# Helix by Helix: Substitutions in a Three-Helix Binder Against MraZ

The target is the transcriptional regulator MraZ from Planctomycetota.

Target sequence: MGDVKLILGEFSRKLDDRFRLSLPAEFSELFHPEEGNCVLVKERSGCVSLWDRKIWQEEMDTRVEIVRQRLKLRDLNRKMSELQAFGRLLSTKSRPIQLAERGRLVIPEGFREFLGVEAEKEVMVVGAAVCLEIWQPQKWIAYVEGRMPKFRRLLDKLSN

Starting binder, the first baseline: SSRFEELLRRFSALFDRAERRVREIRRSGNEGGISEVAAMYTAFQALAIMEFLMDQLEEALDNGDYELARILLKALKAFWEKFRRYFRRLRSQ

Predicted starting complex, target first:
């Protein structure tokens, strides 16, 4: 992996009638150096995230290795079906997508219901350090409200 | 460092304002000021990553893995500078 990029920033965008949105140039530049450059991931109801393809592959590899170690999978290498089922679960939450010229992307049909935003309505897009998150706005504000105690604890820990 | 502590103090003020703004939005439905909440949110995601990297750097040093420590320190410095630049830009607006 080349230089690590910290993804910061926020904006709103209206999905058009075909569930397309355009990223500002500063964000689209984070994803453009390669063809087939992005992965869209289901995070939680009302939120999907957009990842650089190479970064997501490393994240996937890490998650699989963690599961293998936790389960002490040396003996479980003979039980390929369990590891394959875990891999299939991870891949059903993610979809490779193309970030087109000028940062345009299409939300795939399987992700539209999960995101919960109708065509021609706004989404909130926020940088989440290692990825971008695309949110249904009302669910985002509710999520932030619920996370305020954790944010305060992080501030307290870093101030210690 | 004292620069890190100063930034955290200033961010704590942003957090307090954003917390009030979230409550106002939830109470009234008026989304005025939502960008401030989003700025706080995105900054927290970055701070969580930097806190994790600092923990990993400490572990690498304790284990004598100086190659990993160097990689982690380079990443942490790059993240810190981007975070500082972003936060300074917010205050100028």
């Amino acid at each position: 992996m080349g230089d690590v990029k910290l993804i910061l920033g926020e904006f709103s965008r209206k999905l058009d009638d075909r569930f397309r949105l355009s990223l500002p140039a500063e964000f689209s530049e984070l994803f453009h150096p390669e063809e087939g450059n992005c992965v869209l991931v289901k995070e939680r109801s009302g939120c999907v995230s957009l990842w650089d393809r190479k970064i997501w592959q490393e994240e996937m590899d890490t998650r699989v290795e963690i599961v293998r170690q936790r389960l002490k999978l040396r003996d479980l290498n003979r039980k390929m079906s369990e590891l394959q089922a875990f891999g299939r679960l991870l891949s059903t939450k993610s979809r490779p997508i193309q970030l087109a010229e000028r940062g345009r992307l299409v939300i795939p049909e399987g992700f539209r219901e999960f995101l919960g935003v109708e065509a021609e309505k706004e989404v909130m897009v926020v940088g989440a350090a290692v990825c971008l998150e695309i949110w249904q706005p009302q669910k985002w504000i509710a999520y932030v409200e619920g996370r305020m105690p954790k944010f305060r604890r992080l501030l307290d820990k870093l101030s210690n | 460092s004292s620069r890190f502590e100063e930034l955290l103090r200033r961010f704590s003020a942003l957090f307090d304002r954003a917390e009030r703004r979230v409550r106002e939005i939830r109470r009234s439905g008026n989304e005025g000021g939502i960008s401030e909440v989003a700025a706080m949110y995105t900054a927290f995601q970055a701070l969580a990553i930097m806190e994790f990297l600092m923990d990993q750097l400490e572990e690498a040093l304790d284990n004598g893995d100086y190659e990993l420590a160097r990689i982690l320190l380079k990443a942490l410095k790059a993240f810190w500078e981007k975070f500082r630049r972003y936060f300074r830009r917010l205050r100028s607006q």

Every structure and every outcome below was computed, and no binding was measured.

## Helix 3 beside the target's Leu6–Glu10 stretch

The first round combined Glu31Asp, in the loop between helices 1 and 2, with Tyr86Glu on helix 3. The pair was predicted to render the binder about as potent at binding the target as the baseline, which stayed as it was. Binder Tyr86 had lain against target Leu8 and Gly9 and hydrogen-bonded to target Glu10. Glu86 rested on Leu6 and Leu8 instead, without that bond. Glu31 had only brushed target Gln138, and Asp31 lost even this. A new hydrogen bond from binder Ser35 to Glu10 may have offset some of the loss.

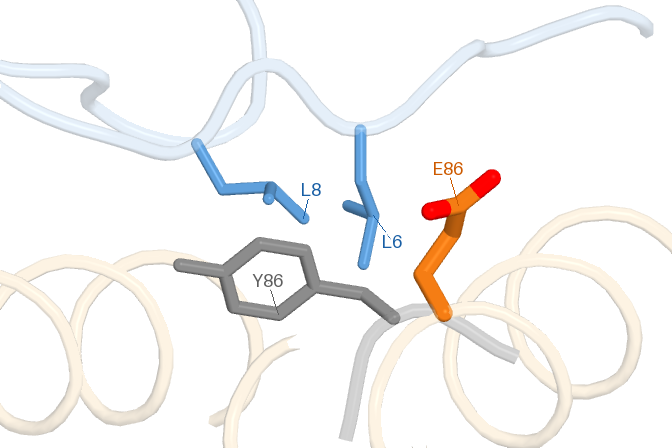
Tyr86Glu, with the old binder laid onto the new pose: old side chain gray, new one orange, target Leu6 and Leu8 blue. These views use one predicted model apiece and draw its polar contacts as dashes; only those that persist from model to model count as bonds in the text.

The second round paired Glu19Leu on helix 1 with Lys82Glu on helix 3. Carrying both, the binder was expected to attach to the target about as firmly as the baseline, which was kept. Glu19 had touched target Met148 and formed a salt bridge with target Arg152; Leu19 kept only the Met148 contact. Lys82 had hydrogen-bonded to the backbone of target Leu6, whereas Glu82 merely lay against that residue. Both substitutions gave up a polar contact, yet the prediction hardly moved, so neither contact looked decisive in this setting.

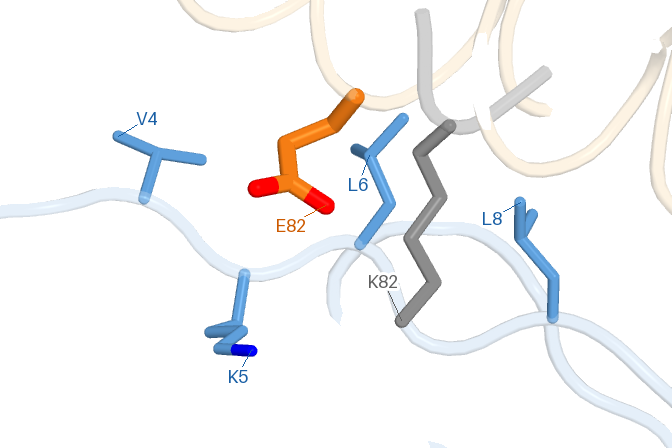
Lys82Glu, with target Val4, Lys5, Leu6 and Leu8.

## Helix 2 against the target's Phe151–Leu158 helix

Next came Ala18Ile on helix 1 with Phe44Leu on helix 2. Against the target, the pair made for a worse predicted binder than the baseline, and neither substitution was kept. Phe44 had packed against target Phe151, Leu154 and Leu155; Leu44 held only Phe151. Ala18 had no steady contact, and Ile18 only grazed Met148. Nearby, binder Met40 lost its contacts with Met148 and Phe151. The added bulk at position 18 may have disturbed this packing, though the round could not separate it from the change at 44.

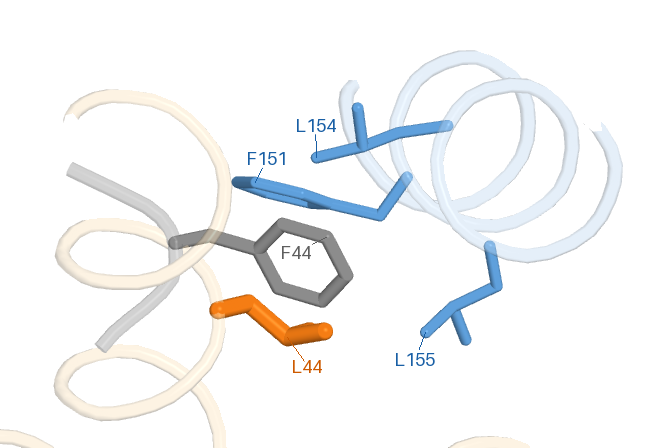
Phe44Leu, with target Phe151, Leu154 and Leu155.

The fourth round joined two helix 2 substitutions, Val37Trp and Glu51Gln. They were predicted to render the binder far less potent at binding the target than the baseline, which stood. Val37 had packed against target Trp140. Glu51 had lain along Leu154, Lys157 and Leu158, with a salt bridge to Lys157. The model could not place the variant reliably, so its new contacts are unknown. Trp is much larger than Val, and Gln lacks the charge that paired with Lys157; either change, or both, could have contributed.

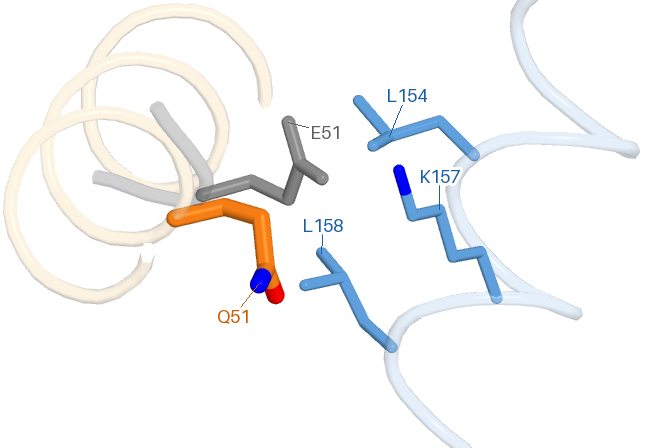
Glu51Gln, with the variant laid onto the earlier design's pose, and target Leu154, Lys157 and Leu158.

Round five returned to position 44 with Phe44Gln, alongside Phe83Tyr on helix 3. With these two, the binder was expected to attach to the target much less firmly than the baseline, and both were dropped. Phe44 had sat among Phe151, Leu154 and Leu155, while Phe83 had only skimmed Leu6 and Leu8. Again the variant had no trustworthy placement. A polar Gln is a poor match for those greasy neighbors, which may be part of the reason, but the round did not isolate it from Phe83Tyr.

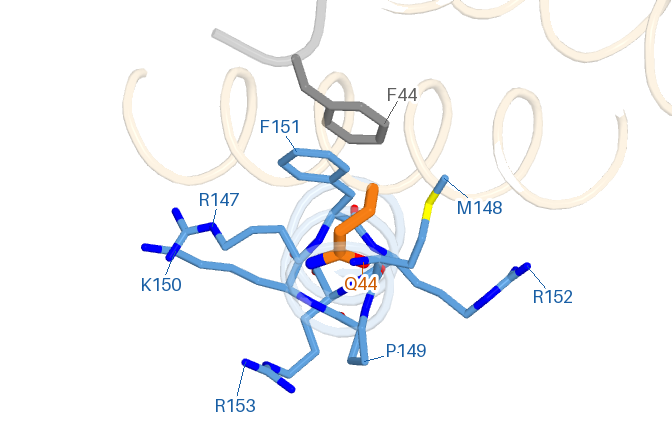
Phe44Gln, with the variant laid onto the earlier design's pose, and target Arg147, Met148, Pro149, Lys150, Phe151, Arg152 and Arg153.

## The centers of helices 1 and 2

Met40Leu and Thr42Met, both on helix 2, were tried together in round six. Against the target, they made for a virtually unchanged binder by prediction, and the baseline remained. Met40 had touched Met148 and Phe151; Leu40 kept Met148 alone. Thr42 had hydrogen-bonded to the backbone of target Gly9 and Gly127, while Met42 packed against Gly9 and Glu10. Contact by a larger, greasier side chain may have made up for the lost hydrogen bonds.

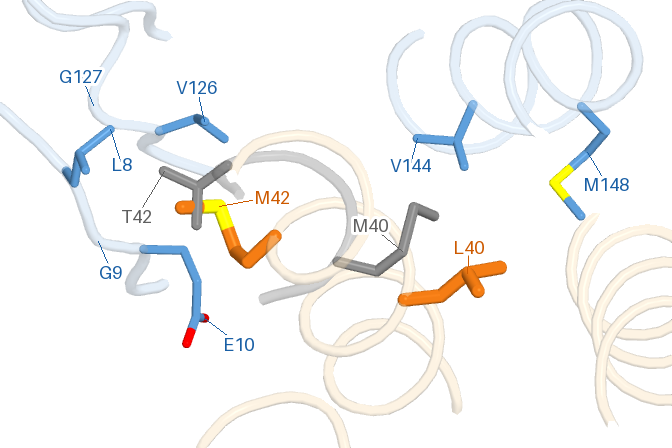
Thr42Met and Met40Leu, with target Leu8, Gly9, Glu10, Val126, Gly127, Val144 and Met148.

Round seven joined Arg26His on helix 1 to Phe79Leu on helix 3. The pair was predicted to render the binder roughly as potent at binding the target as the baseline, which was retained. Arg26 had spanned target Ile141, Ala142 and Glu145, with a salt bridge to Glu145. The shorter His26 reached only Glu145, but hydrogen-bonded to it. Phe79 had rested on Val4 and Leu6, and Leu79 kept Leu6. Each position thus held on to part of its old contact, which may be why little changed.

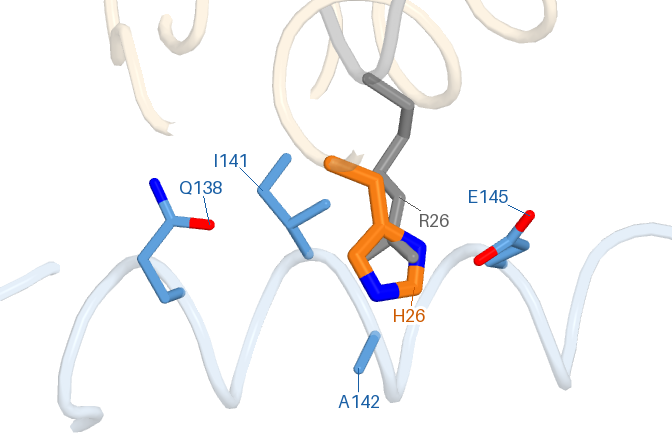
Arg26His, with target Gln138, Ile141, Ala142 and Glu145.

In the eighth round, Glu31Leu in the loop accompanied Phe44Ala on helix 2. Carrying them, the binder was expected to attach to the target with much the same firmness as the baseline, so nothing was carried forward. Leu31 packed against target Pro137, where Glu31 had barely met Gln138. Ala44 kept Phe151 but lost Leu154 and Leu155. Since this small side chain was tolerated here, loss of the aromatic ring cannot by itself account for the earlier drops at position 44.

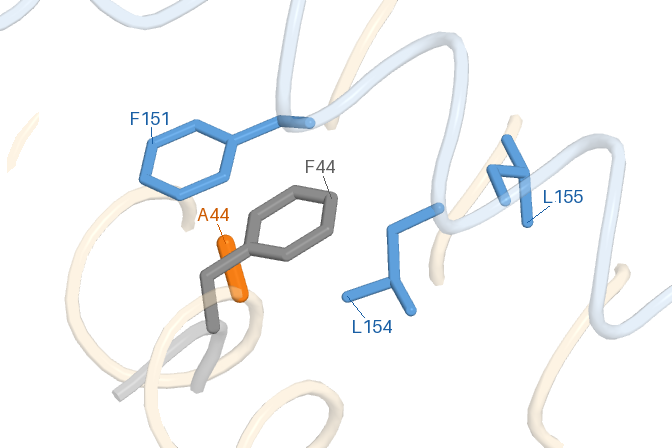
Phe44Ala, with target Phe151, Leu154 and Leu155.

## Helix 1 and its neighbors

Round nine set Ala18Leu on helix 1 beside Leu47Phe on helix 2. Against the target, the two made for a worse predicted binder than the baseline, and both were set aside. Leu18 gained a contact with Met148 where Ala18 had none. Phe47 touched Leu154 as well as Leu158, the only partner of Leu47. Even so, Met40 again lost Met148 and Phe151, as it had with Ile18. That shared pattern suggests position 18 has little room for bulk, although neither round tested it alone.

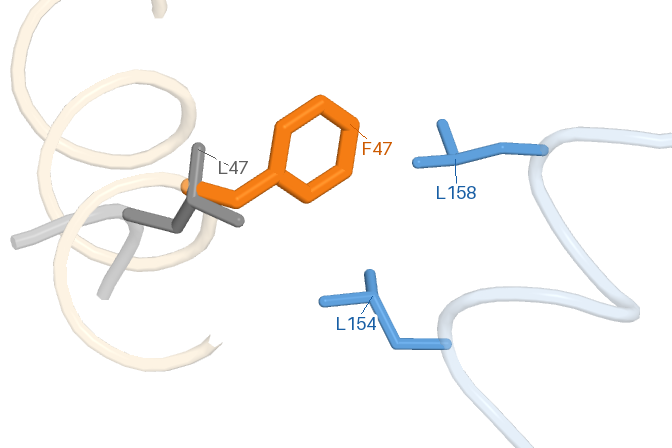
Leu47Phe, with target Leu154 and Leu158.

Asp16Trp on helix 1 and Lys82Ile on helix 3 made up the tenth round. They were predicted to render the binder about equally potent at binding the target, relative to the baseline, which was unchanged. Asp16 had formed a salt bridge with Arg152, and Trp16 found no steady contact. Lys82 had hydrogen-bonded to the backbone of Leu6; Ile82 packed against Leu8. The contacts do not clearly explain why losing two polar links cost so little.

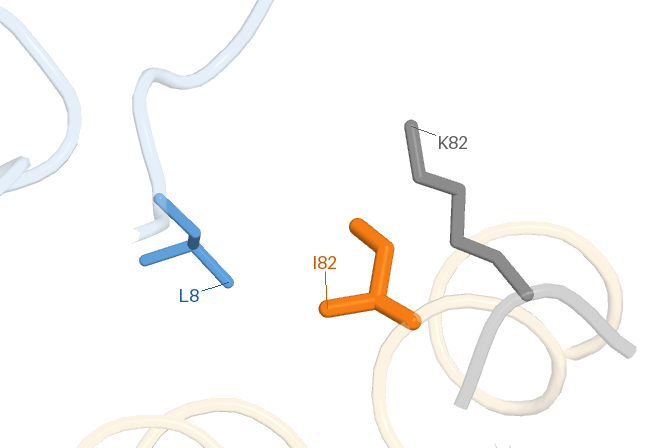
Lys82Ile, with the old binder laid onto the new pose, and target Leu8.

## Helix 3 again, and the start of helix 1

The eleventh round coupled Glu67Ala with Tyr86Lys, both on helix 3. Carrying them, the binder was expected to attach to the target more firmly than the baseline, and both entered the new one. Position 67 had no steady target contact before or after. Lys86 exchanged Tyr86's contacts with Leu8 and Gly9, and its hydrogen bond to Glu10, for packing on Leu6 and Leu8. A positive charge near acidic Glu10 may have helped, but Glu67Ala came along and its share is unknown.

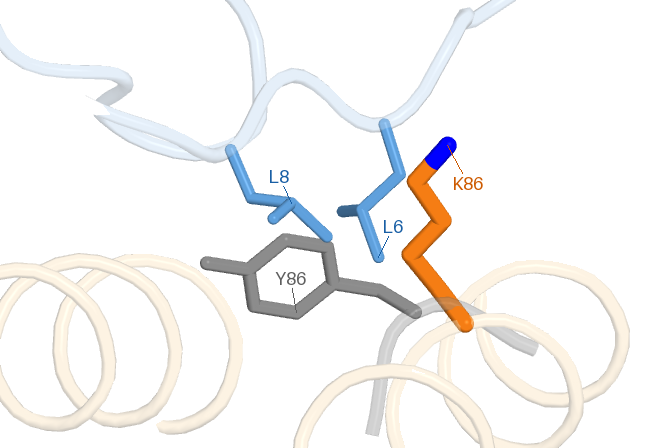
Tyr86Lys, with the old binder laid onto the new pose, and target Leu6 and Leu8.

On that baseline, round twelve tried Glu5Gln on helix 1 with Ala46Ile on helix 2. Against the target, the pair made for a better predicted binder than the baseline, so both were carried forward. Glu5 had no steady contact, whereas Gln5 hydrogen-bonded to the backbone of target Leu158 and touched Ser159. Position 46 made only marginal contact either way. The new polar contact may have contributed, but the whole pose shifted, so the gain cannot be assigned to one substitution.

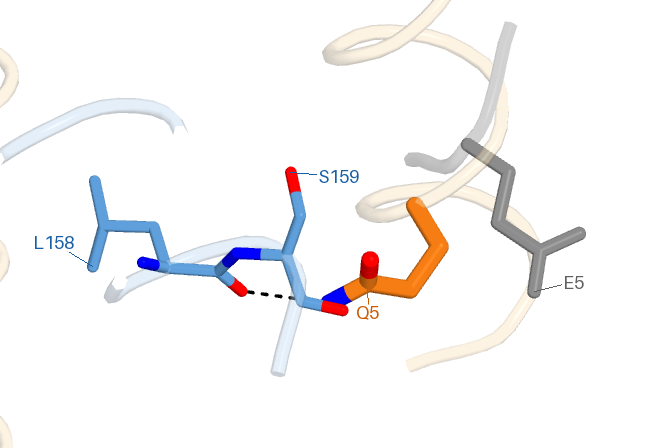
Glu5Gln, with the old binder laid onto the new pose, and target Leu158 and Ser159.

## The loop between helices 1 and 2

Round thirteen put Glu31Leu in the loop and Ser35Lys on helix 2. The pair was predicted to render the binder about as potent at binding the target as the new baseline, which stayed. There, Glu31 packed on Pro137 and hydrogen-bonded to Gln138. Leu31 packed on both residues without the bond, perhaps an even trade. Lys35 only grazed target Ser12, where Ser35 had no steady contact.

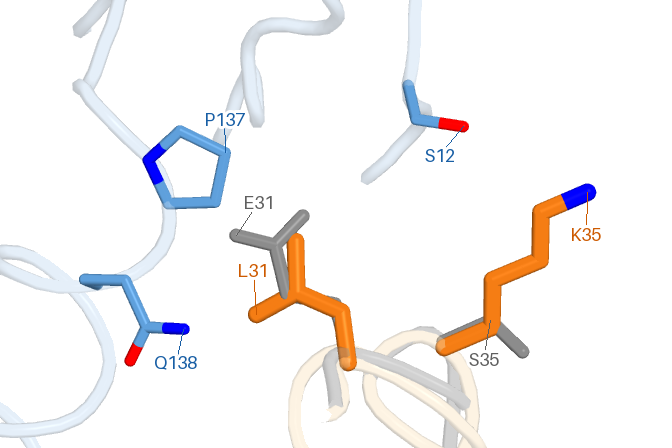
Glu31Leu and Ser35Lys, with target Ser12, Pro137 and Gln138.

Glu31Leu then appeared with Ile71Arg on helix 3. Carrying these, the binder was expected to attach to the target about as firmly as the baseline, which was kept. Leu31 again covered Pro137 and Gln138 without the hydrogen bond. Residue 71 had no steady target contact in either form, which fits its apparently small effect.

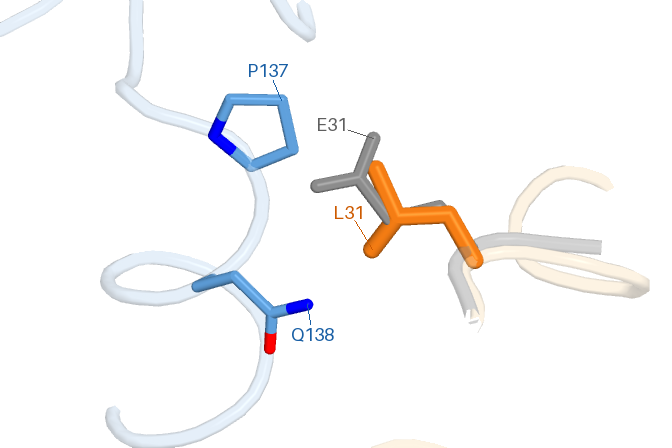
Glu31Leu, with target Pro137 and Gln138.

Another round matched Glu31Leu with Phe79Leu on helix 3. Against the target, they made for an essentially unchanged binder by prediction, and the baseline held. Leu31 kept Pro137 but lost Gln138. Phe79 had packed on Leu6, while Leu79 only skimmed Leu6 and Leu8. These losses were modest, and binder Tyr41 gained a contact with target Val144.

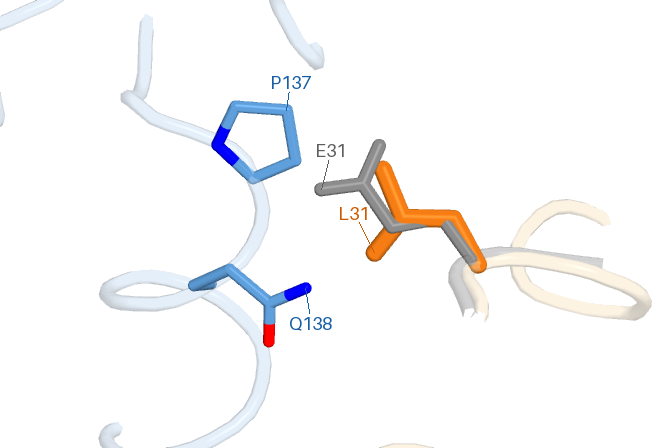
Glu31Leu, with target Pro137 and Gln138.

The best design overall carried Glu5Gln, Ala46Ile, Glu67Ala and Tyr86Lys, and was predicted to bind far better than the start.

Best design: SSRFQELLRRFSALFDRAERRVREIRRSGNEGGISEVAAMYTAFQILAIMEFLMDQLEEALDNGDYALARILLKALKAFWEKFRRKFRRLRSQ

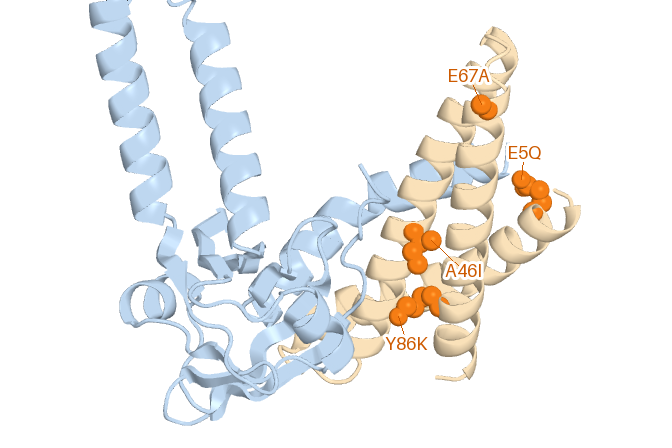
The whole final complex, with the target pale blue, the binder pale orange, and the side chains that differ from the start shown as orange spheres.

## What this target wants from a binder

In the final model, greasy side chains carry most of the interface. Binder Leu8, Phe11 and Phe15 on helix 1, with Met40 and Phe44 on helix 2, cover target Met148, Phe151, Leu155 and Leu158. Ile34, Val37 and Tyr41 surround target Trp140. Most of these positions were never varied, so their importance is inferred from contact alone.

Charge works at the edges. Glu51 and Asp55 pair with target Lys157, and Lys86 pairs with target Glu10. The predictions favor Lys at 86, where Glu only matched Tyr, and Gln at 5, though each gain came with a second substitution.

The predictions also favor keeping position 18 small, since both Ile and Leu there accompanied losses. They advise against Val37Trp with Glu51Gln, and against Phe44Gln with Phe83Tyr, without showing which member of either pair did the harm. Position 44 tolerated Ala in one pairing, so Phe is a cautious choice there rather than a proven need. Positions 16, 19, 26, 31, 40, 42, 79 and 82 accepted the changes tried, which leaves them open for further design.